# Substitutions in a nanobody directed at a tyrosine recombinase domain

The target was a Tyr recombinase domain-containing protein from Actinomycetes, possibly a single domain of it, and the binder was a nanobody.

Target sequence: MRDIIEVMLGTATRIGEALAIRQCDVDLAADPPRVSITGTLVVHNGASVFRQEHPKTHESNRVIALPLFAVDVIRGRLELIDPDDDEHLLFFTRNGTPLTPHNVSGE

Starting nanobody: EVQLQASGGGLVQAGGSLRLSCAASRSFYGVYLMGWYRQAPGKQRELVASITFSGRTKYPDSVKGRFAISRDNAENTVYLQMNSLKPEDTAVYYCNTRYSSNRQFWGQGTQVTVSS

The predicted pose of the binder on its target:
Amino acid sequence: MRDIIEVMLGTATRIGEALAIRQCDVDLAADPPRVSITGTLVVHNGASVFRQEHPKTHESNRVIALPLFAVDVIRGRLELIDPDDDEHLLFFTRNGTPLTPHNVSGE
Amino acid sequence: EVQLQASGGGLVQAGGSLRLSCAASRSFYGVYLMGWYRQAPGKQRELVASITFSGRTKYPDSVKGRFAISRDNAENTVYLQMNSLKPEDTAVYYCNTRYSSNRQFWGQGTQVTVSS
Repeated sequence: MRDIIEVMLGTATRIGEALAIRQCDVDLAADPPRVSITGTLVVHNGASVFRQEHPKTHESNRVIALPLFAVDVIRGRLELIDPDDDEHLLFFTRNGTPLTPHNVSGE
Repeated sequence: EVQLQASGGGLVQAGGSLRLSCAASRSFYGVYLMGWYRQAPGKQRELVASITFSGRTKYPDSVKGRFAISRDNAENTVYLQMNSLKPEDTAVYYCNTRYSSNRQFWGQGTQVTVSS
């Protein structure tokens, strides 16, 4: 919960965008460190959640420089993920499934 | 760009010990995972030790209890202590730092040869 809020604050993203960040979207080696916003979580028919990637020319695609507090949070999230699973989400349920914006708001 | 310099390899008798060092040209601040890998001729590169920024370590069964990874963030250096060496540990050893899944850096290899 707190980590999600800190990433949203550090990136000025909507919750669906923050929950859609994958480890391949992060570059902590860049100067400054940065994240690409390339998609959002979408709820389908009120039951299932999936990541919807933006079309490559979509205006919502953007690269955001990360403040230090967001770097610290993201680094801690990356430690929880198989480093070879490039498309794994940064934030996930205890079962490894996508979080819903509704569930995060309830916390 | 991050440059990693691995050193400390050599020839050692079975049962002996070596300590590998990997010095980085840049602070470990954004690094979430550091590791040592090895590759023997005709084999795939394999992980032998990793350490996260928070200090959690991981080892495959083949080296567990014999190898220990550590780091010194002030010196931007990661170490691999290798004890009770066996001939099957003979390989080129590589260090690695990872800032993200797409941003990782490798050191030059250092040869470790364990004779019986």

All structures and outcomes here were computed, and none was tested experimentally. Numbering is sequential along each chain and follows no antibody scheme.

The site spanned target residues 23–33, mostly loop, a helical stretch from L68 to E79, and a loop carrying P83, D84 and D86. Initially, the binder's CDR1 reached target A29, the helix and P83, while CDR2 gathered around target R75 and E79. CDR3 contacted both loops, with salt bridges from binder R98 to target D84 and binder R103 to target D27.

Each candidate carried several substitutions and was compared with the incumbent, the best design up to that point. Substitutions always refer to the binder.

## 1. G30→Y/F53→H

The bottom line on G30→Y/F53→H was improved predicted binding. In CDR1, glycine had only grazed target L28 and R75, whereas tyrosine packed against target L28, P33, L68 and V71, and binder Y29 gave up its contact with that valine. The ring plausibly covered a hydrophobic patch that glycine could not. In CDR2, histidine preserved the packing on target R75 and the backbone hydrogen bond to E79, and added a hydrogen bond to R75. Either substitution could have helped, and the candidate became the incumbent.

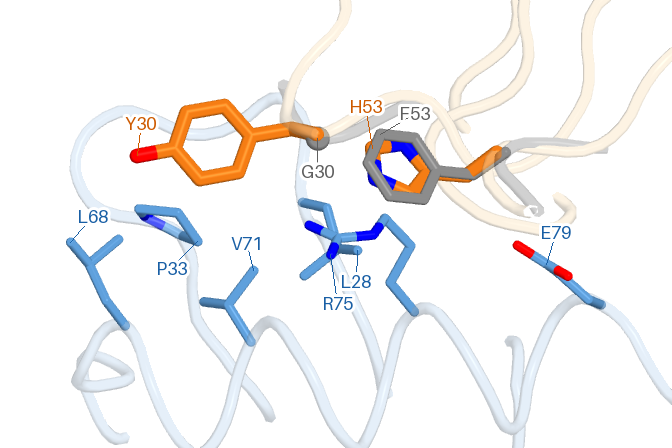
G30→Y/F53→H near target L28, P33, L68, V71, R75 and E79, with old side chains gray, new ones orange and target residues blue. In every panel, a dashed line is a polar contact in that particular model; only those that persist from model to model count as bonds in the text.

## 2. F28→L/V31→A/H53→Y

With F28→L/V31→A/H53→Y, predicted binding moved upward. Binder position 28 had no steady contact before or after, and position 31 still only brushed target R75. Tyrosine 53 retained histidine's packing and backbone bond but lost its hydrogen bond to R75.

Elsewhere, binder R26 gained a hydrogen bond to the target L28 backbone, binder Y29 packed on target R75, and binder Y32 bonded to target Q23, although binder R103 lost its packing. The smaller residues may have let CDR1 settle differently. All three substitutions were carried forward.

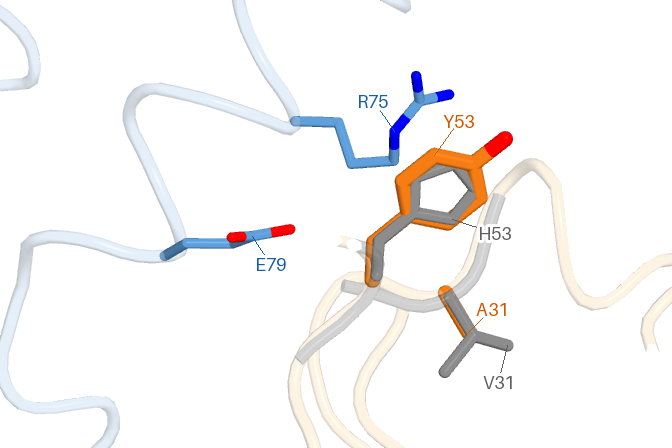
H53→Y/V31→A beside target R75 and E79.

## 3. R26→K/Y32→R/S100→A

R26→K/Y32→R/S100→A appeared highly detrimental to predicted binding, and no reliable pose emerged. Binder R26 had hydrogen-bonded to the backbone of target L28, A29 and A30, an arrangement that lysine's single amino group may struggle to copy. The candidate also removed binder Y32, which touched target Q23 and L78, and the hydroxyl of binder S100, a residue bonded to the target V26 backbone. The incumbent stayed.

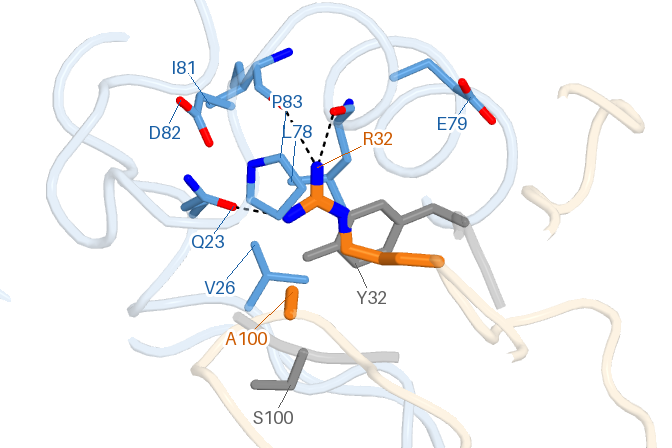
Y32→R/S100→A near target Q23, V26, L78 and E79.

## 4. Y30→D/Y53→F/N102→R

After Y30→D/Y53→F/N102→R, the modelled interface was plausibly far less stable, with no dependable pose. Aspartate put a charge where binder Y30 had covered the hydrophobic patch, probably a costly exchange. Phenylalanine 53 had fitted in the starting design and was a less likely cause. In CDR3, arginine replaced a compact asparagine that had packed on target C24 and bonded to its backbone. The candidate was dropped.

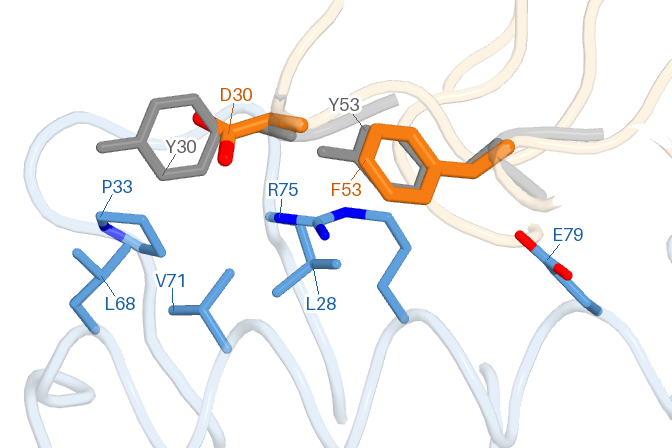
Y30→D/Y53→F with target L28, P33, L68, V71, R75 and E79.

## 5. Y30→V/Y53→I/R98→Q

The binder was given Y30→V/Y53→I/R98→Q, and predicted binding declined steeply. The complex could not be placed with confidence. Valine and isoleucine are hydrophobic but lack the broad faces that the tyrosines had laid on the target's patch and R75. Neutral glutamine could not reproduce the salt bridge from binder R98 to target D84. None of these substitutions was kept.

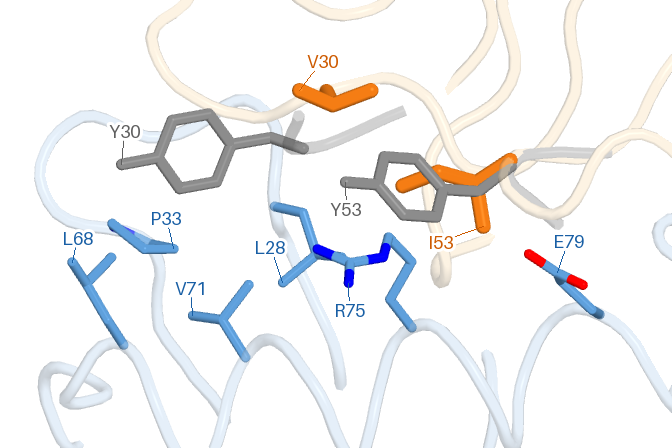
Y30→V/Y53→I laid onto the incumbent's pose, near target L28, P33, L68, V71, R75 and E79.

## 6. R56→S/S100→G/S101→N

The binder bearing R56→S/S100→G/S101→N was predicted to engage the target much more tightly than the incumbent. Serine 56 gave up arginine's salt bridge and hydrogen bond to target E79. Glycine 100 lost serine's bond to the target V26 backbone and its packing on D27. At binder position 101, serine had bonded to the backbone of target Q23 and C24; asparagine instead made backbone-to-backbone hydrogen bonds with Q23 and V26 and packed on D27.

Glycine's flexibility may have let CDR3 align its main chain with the target's. The candidate became the incumbent, even though binder R103 also lost its salt bridge to target D27.

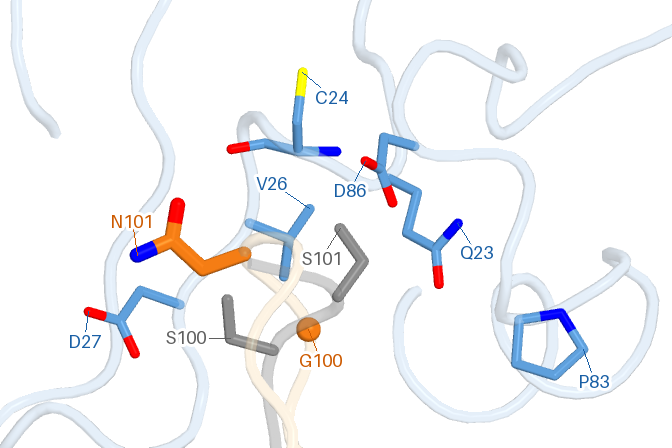
S101→N/S100→G near target Q23, C24, V26 and D27.

## 7. Y30→L/Y53→F/S54→D

Y30→L/Y53→F/S54→D came down to much poorer predicted binding, without a trustworthy pose. Binder S54 had hydrogen-bonded to target E79 through both backbone and side chain, so aspartate probably brought like charges together. Leucine may also have covered the hydrophobic patch less fully than binder Y30, while position 53 at least kept a ring for target R75. The incumbent was retained.

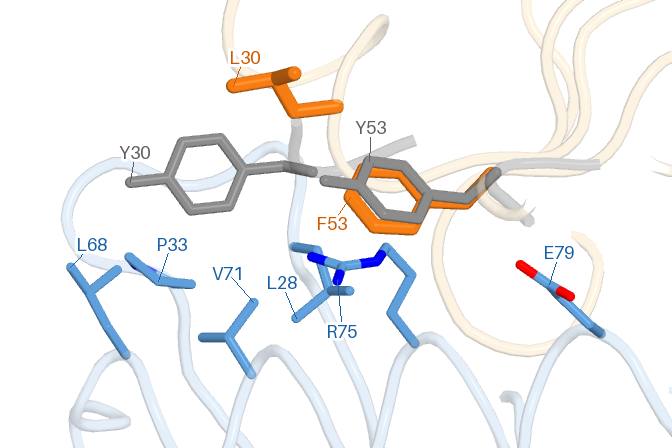
Y30→L/Y53→F superimposed on the incumbent's pose, with target L28, P33, L68, V71, R75 and E79.

## 8. R98→M/Y99→N

For R98→M/Y99→N, the direction of predicted binding was sharply downward, and the pose was uncertain. Methionine offered length but no charge to replace binder R98 against target P83 and D84. Binder Y99 had packed on target L28 and A29 and paired backbones with L28. Asparagine could in principle keep that pairing but offered little nonpolar surface. The pair was discarded.

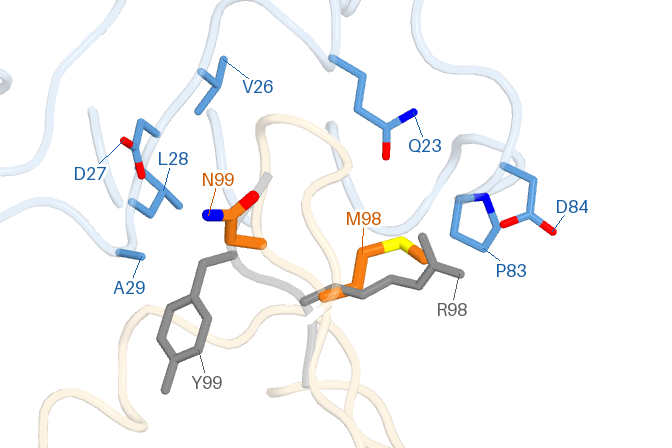
Y99→N/R98→M laid onto the incumbent's pose, near target L28, A29, P83 and D84.

## 9. Y53→L/Y99→H/N102→S

Y53→L/Y99→H/N102→S looked very damaging to predicted binding, and the nanobody adopted a different pose. Binder position 53 left target R75 and E79 to graze S36 and T38. Positions 99 and 102 left target L28, A29, C24 and D86 for E87, which histidine brushed and serine bonded through its backbone. Losing both tyrosines may have weakened the original arrangement. The incumbent stood.

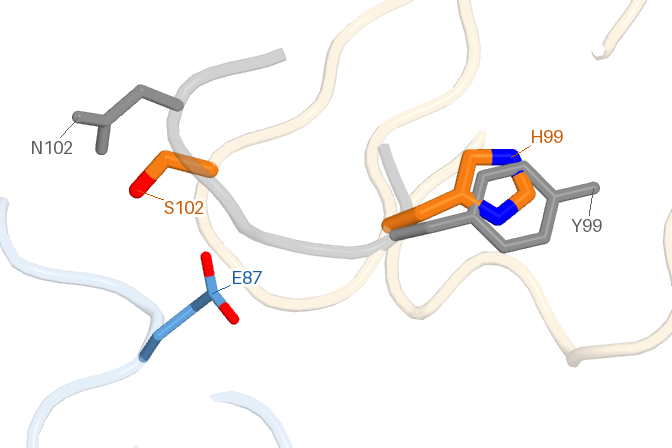
Y99→H/N102→S beside target E87, with the incumbent laid onto the new pose.

## 10. Y53→M/S54→L/N102→S

The computed interface following Y53→M/S54→L/N102→S was plausibly much less stable. The pose changed again, with binder M53 near target S36 and T38, and binder S102 bonded to target E87. Leucine 54, lacking a hydroxyl for target E79, packed on target V26, D27, V35, S36 and V63 and made a backbone bond to R34. This new packing apparently did not compensate for the contacts left behind, and the candidate was set aside.

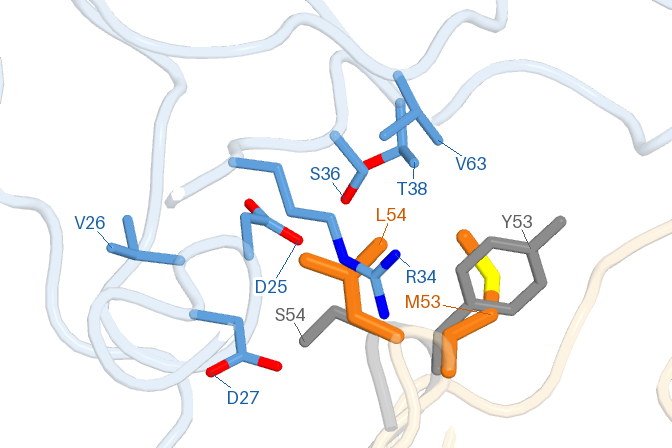
S54→L/Y53→M near target V26, D27, R34, S36, T38 and V63, with the incumbent laid onto the new pose.

## 11. A31→V/Y53→M/N101→S

Introducing A31→V/Y53→M/N101→S brought a large decline in predicted binding and left the pose unresolved. Two substitutions restored starting residues: valine where alanine had grazed target R75, and serine where asparagine had paired with target Q23 and V26. Flexible methionine removed the ring lying on target R75. Their effects could not be separated, and none was adopted.

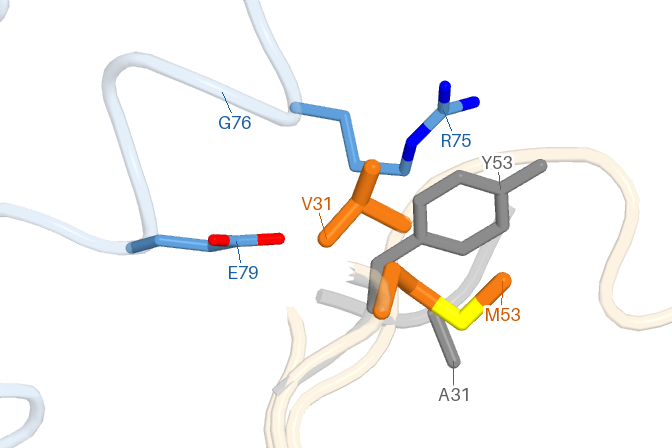
Y53→M/A31→V placed on the incumbent's pose, beside target R75, G76 and E79.

## 12. Y29→P/Y32→K/N102→W

A nanobody with Y29→P/Y32→K/N102→W was expected to bind far less tightly than the incumbent, and no convincing pose was found. Binder Y29 had hydrogen-bonded to target D72 and R75 and packed on the latter; proline lacks its ring and hydroxyl and constrains the backbone. Lysine removed another ring from target L78 and E79, and tryptophan may have crowded target C24. The incumbent remained.

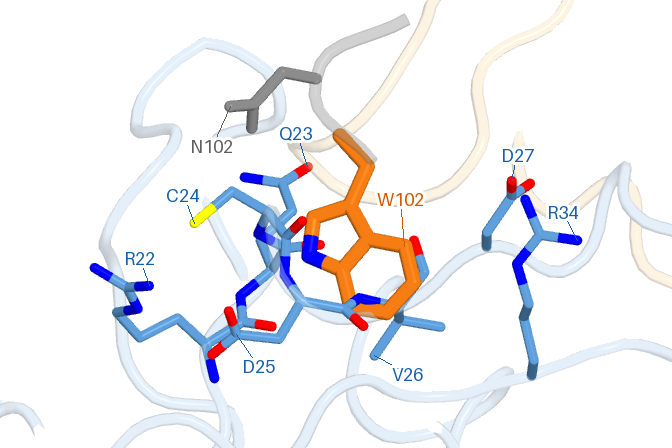
N102→W laid onto the incumbent's pose, near target Q23, C24, V26 and D27.

## 13. Y30→G/G100→S/N102→T

The net result of Y30→G/G100→S/N102→T was much poorer predicted binding. Glycine 30 vacated the hydrophobic patch, which binder Y29 partly took over at target L68 and V71. Binder R26 lost bonds to the target L28 and A30 backbone and its packing on A29, suggesting that Y30 had helped position CDR1. Serine 100, like glycine, only brushed the target, and threonine 102 lost the packing on target C24 and D86. The candidate was rejected.

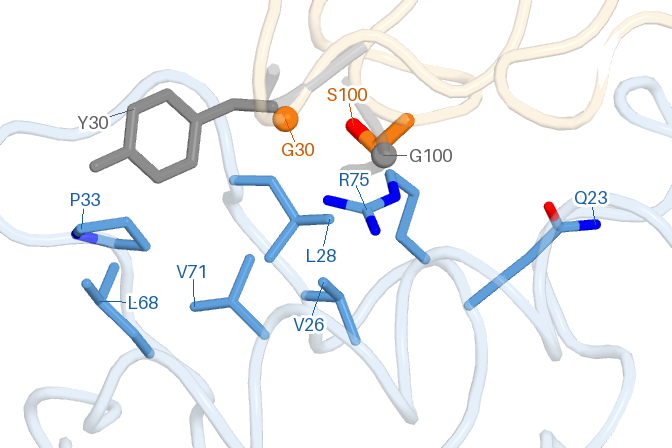
Y30→G/G100→S near target Q23, V26, L28, P33, L68 and V71.

## 14. L33→W/S54→A/R98→Y

L33→W/S54→A/R98→Y sent predicted binding steeply downward. Tryptophan 33 packed on target P83 as leucine had. Alanine 54 kept the backbone bond to target E79 but lost the side-chain bond. Tyrosine 98 still packed on target P83, yet lost the bond to its backbone and offered D84 a hydrogen bond in place of a salt bridge. These polar losses probably mattered, despite binder R103 regaining its salt bridge to target D27. The incumbent was unchanged.

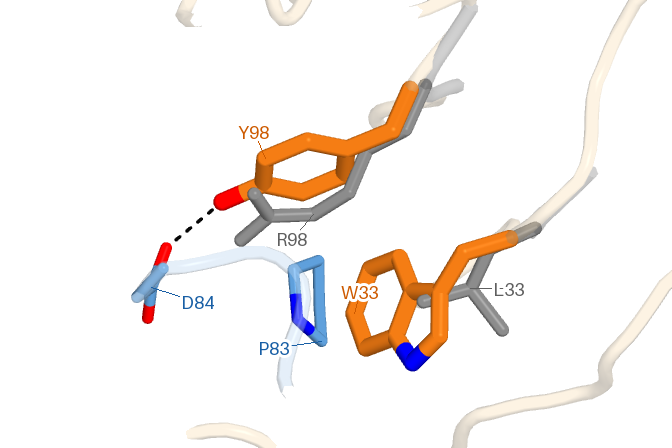
R98→Y/L33→W against target P83 and D84.

## 15. A31→V/N101→S/N102→T

A31→V/N101→S/N102→T appeared strongly unfavorable for predicted binding, this time with binder Y53 intact. Position 31 still just grazed target R75. Serine 101 exchanged the backbone pairing with target Q23 and V26 for packing on Q23 and D86 and a bond to the C24 backbone. Threonine 102 loosened contact with target C24 and D86.

Binder R103 recovered its packing and salt bridge, yet the candidate was not retained. The main-chain fit of CDR3 plausibly counted for more than that charge pair.

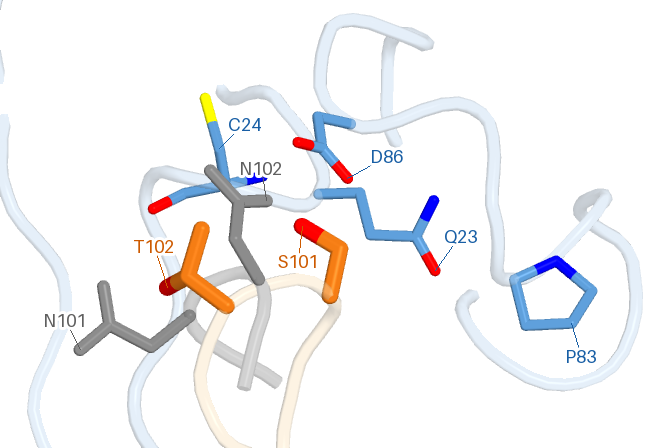
N101→S/N102→T near target Q23, C24, P83 and D86, with the incumbent laid onto the new pose.

## 16. Y53→W/N102→L

With Y53→W/N102→L, the predicted interface was plausibly less stable, though the setback was not among the large ones. Tryptophan preserved the packing on target R75 and the backbone bond to E79. Leucine left target C24 and packed on Q23, D84 and D86, polar neighbors that may suit asparagine better. The contacts did not clearly explain the decline, and the incumbent stayed.

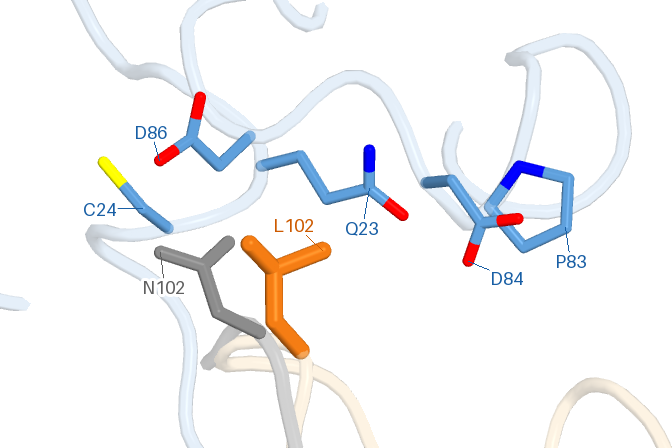
N102→L among target Q23, C24, D84 and D86.

## 17. R26→E/Y29→I/Y99→I

The substitutions R26→E/Y29→I/Y99→I produced a severe decline in predicted binding, with no credible pose. Glutamate could not donate arginine's hydrogen bonds to the backbone of target residues 28–30, and might repel target D31. The isoleucines removed binder Y29's bond to target D72 and the rings that had packed on target R75, L28 and A29. Nothing was carried forward.

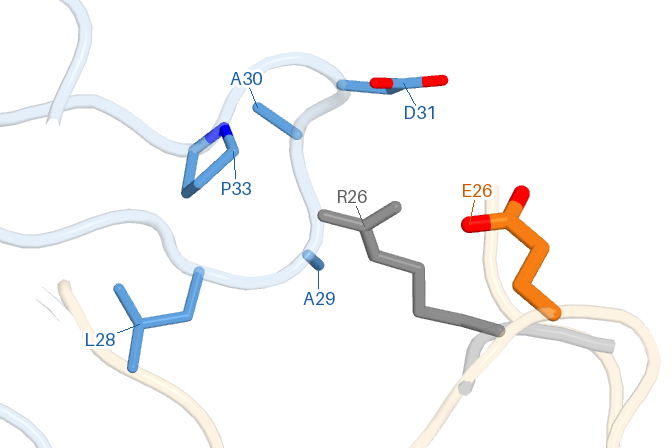
R26→E laid onto the incumbent's pose, beside target L28, A29, A30 and D31.

## 18. Y32→R/T52→R/R98→Y

The binder carrying Y32→R/T52→R/R98→Y was predicted to hold the target much less tightly than the incumbent. Arginine 32 kept contact with target Q23 and L78, left E79, and added packing on P83 and bonds to the L78 and I81 backbone. Arginine 52 packed on target E79 like threonine, without forming a salt bridge. Tyrosine 98 again lost the salt bridge to target D84, and binder R26 lost much of its contact with target residues 28–30. These losses may have outweighed the additions, and the candidate was dropped.

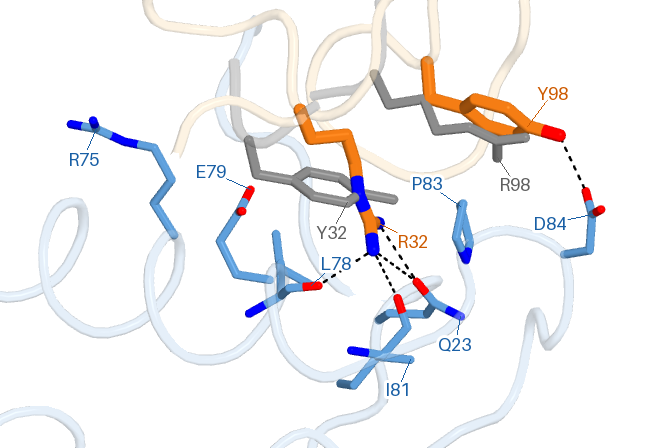
Y32→R/R98→Y near target Q23, L78, I81, P83 and D84.

## 19. Y99→R/N102→H/F105→Y

The verdict on Y99→R/N102→H/F105→Y was far poorer predicted binding, and no pose could be trusted. Arginine put a charge where binder Y99 had packed on nonpolar target L28 and A29, a plausible mismatch. Histidine enlarged the residue beside target C24 and D86, and tyrosine added a hydroxyl to the ring that had touched target A29. The incumbent was kept.

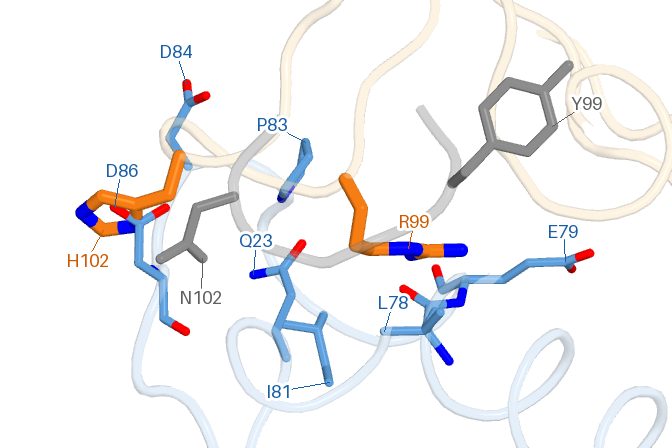
Y99→R/N102→H placed on the incumbent's pose, near target Q23, P83, D84 and D86.

## The resulting design

Candidate 6 was the best overall, with a confidently modelled interface and far better predicted binding than the start. It carried F28→L/G30→Y/V31→A/F53→Y/R56→S/S100→G/S101→N.

Final nanobody: EVQLQASGGGLVQAGGSLRLSCAASRSLYYAYLMGWYRQAPGKQRELVASITYSGSTKYPDSVKGRFAISRDNAENTVYLQMNSLKPEDTAVYYCNTRYGNNRQFWGQGTQVTVSS

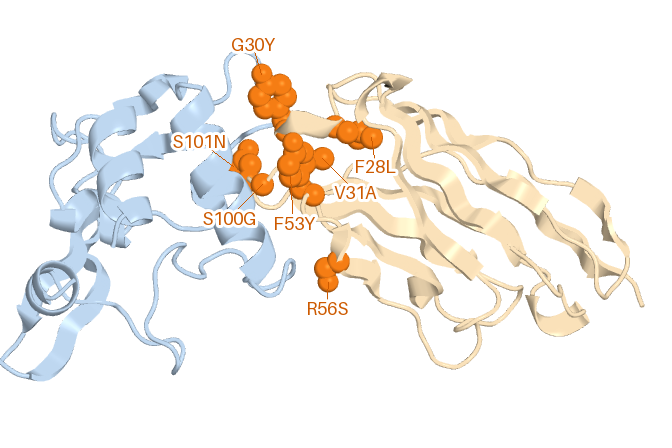
The final complex, with the target pale blue, the binder pale orange and side chains that differ from the start as orange spheres.

## What the target wants from a binder

Because substitutions came in groups, each positional preference was an inference. In CDR1, the predictions favored tyrosine at binder position 30 over target L28, P33, L68 and V71, with further tyrosines at 29 and 32 along the helix. Arginine at 26 supplied hydrogen bonds to the target's loop backbone. In CDR2, they favored a ring at 53 against target R75 and a small hydrogen-bond donor at 54 for target E79.

In CDR3, they favored arginine at 98 for target P83 and D84, tyrosine at 99 for target L28 and A29, and glycine followed by two asparagines at 100–102, fitted against target residues 23–27. The salt bridges from binder R56 and R103 appeared dispensable.

The predictions argued against replacing the interface tyrosines with small, aliphatic or charged residues, placing acidic side chains at binder 26 or 54, removing the charge at 98, or adding bulk at 102.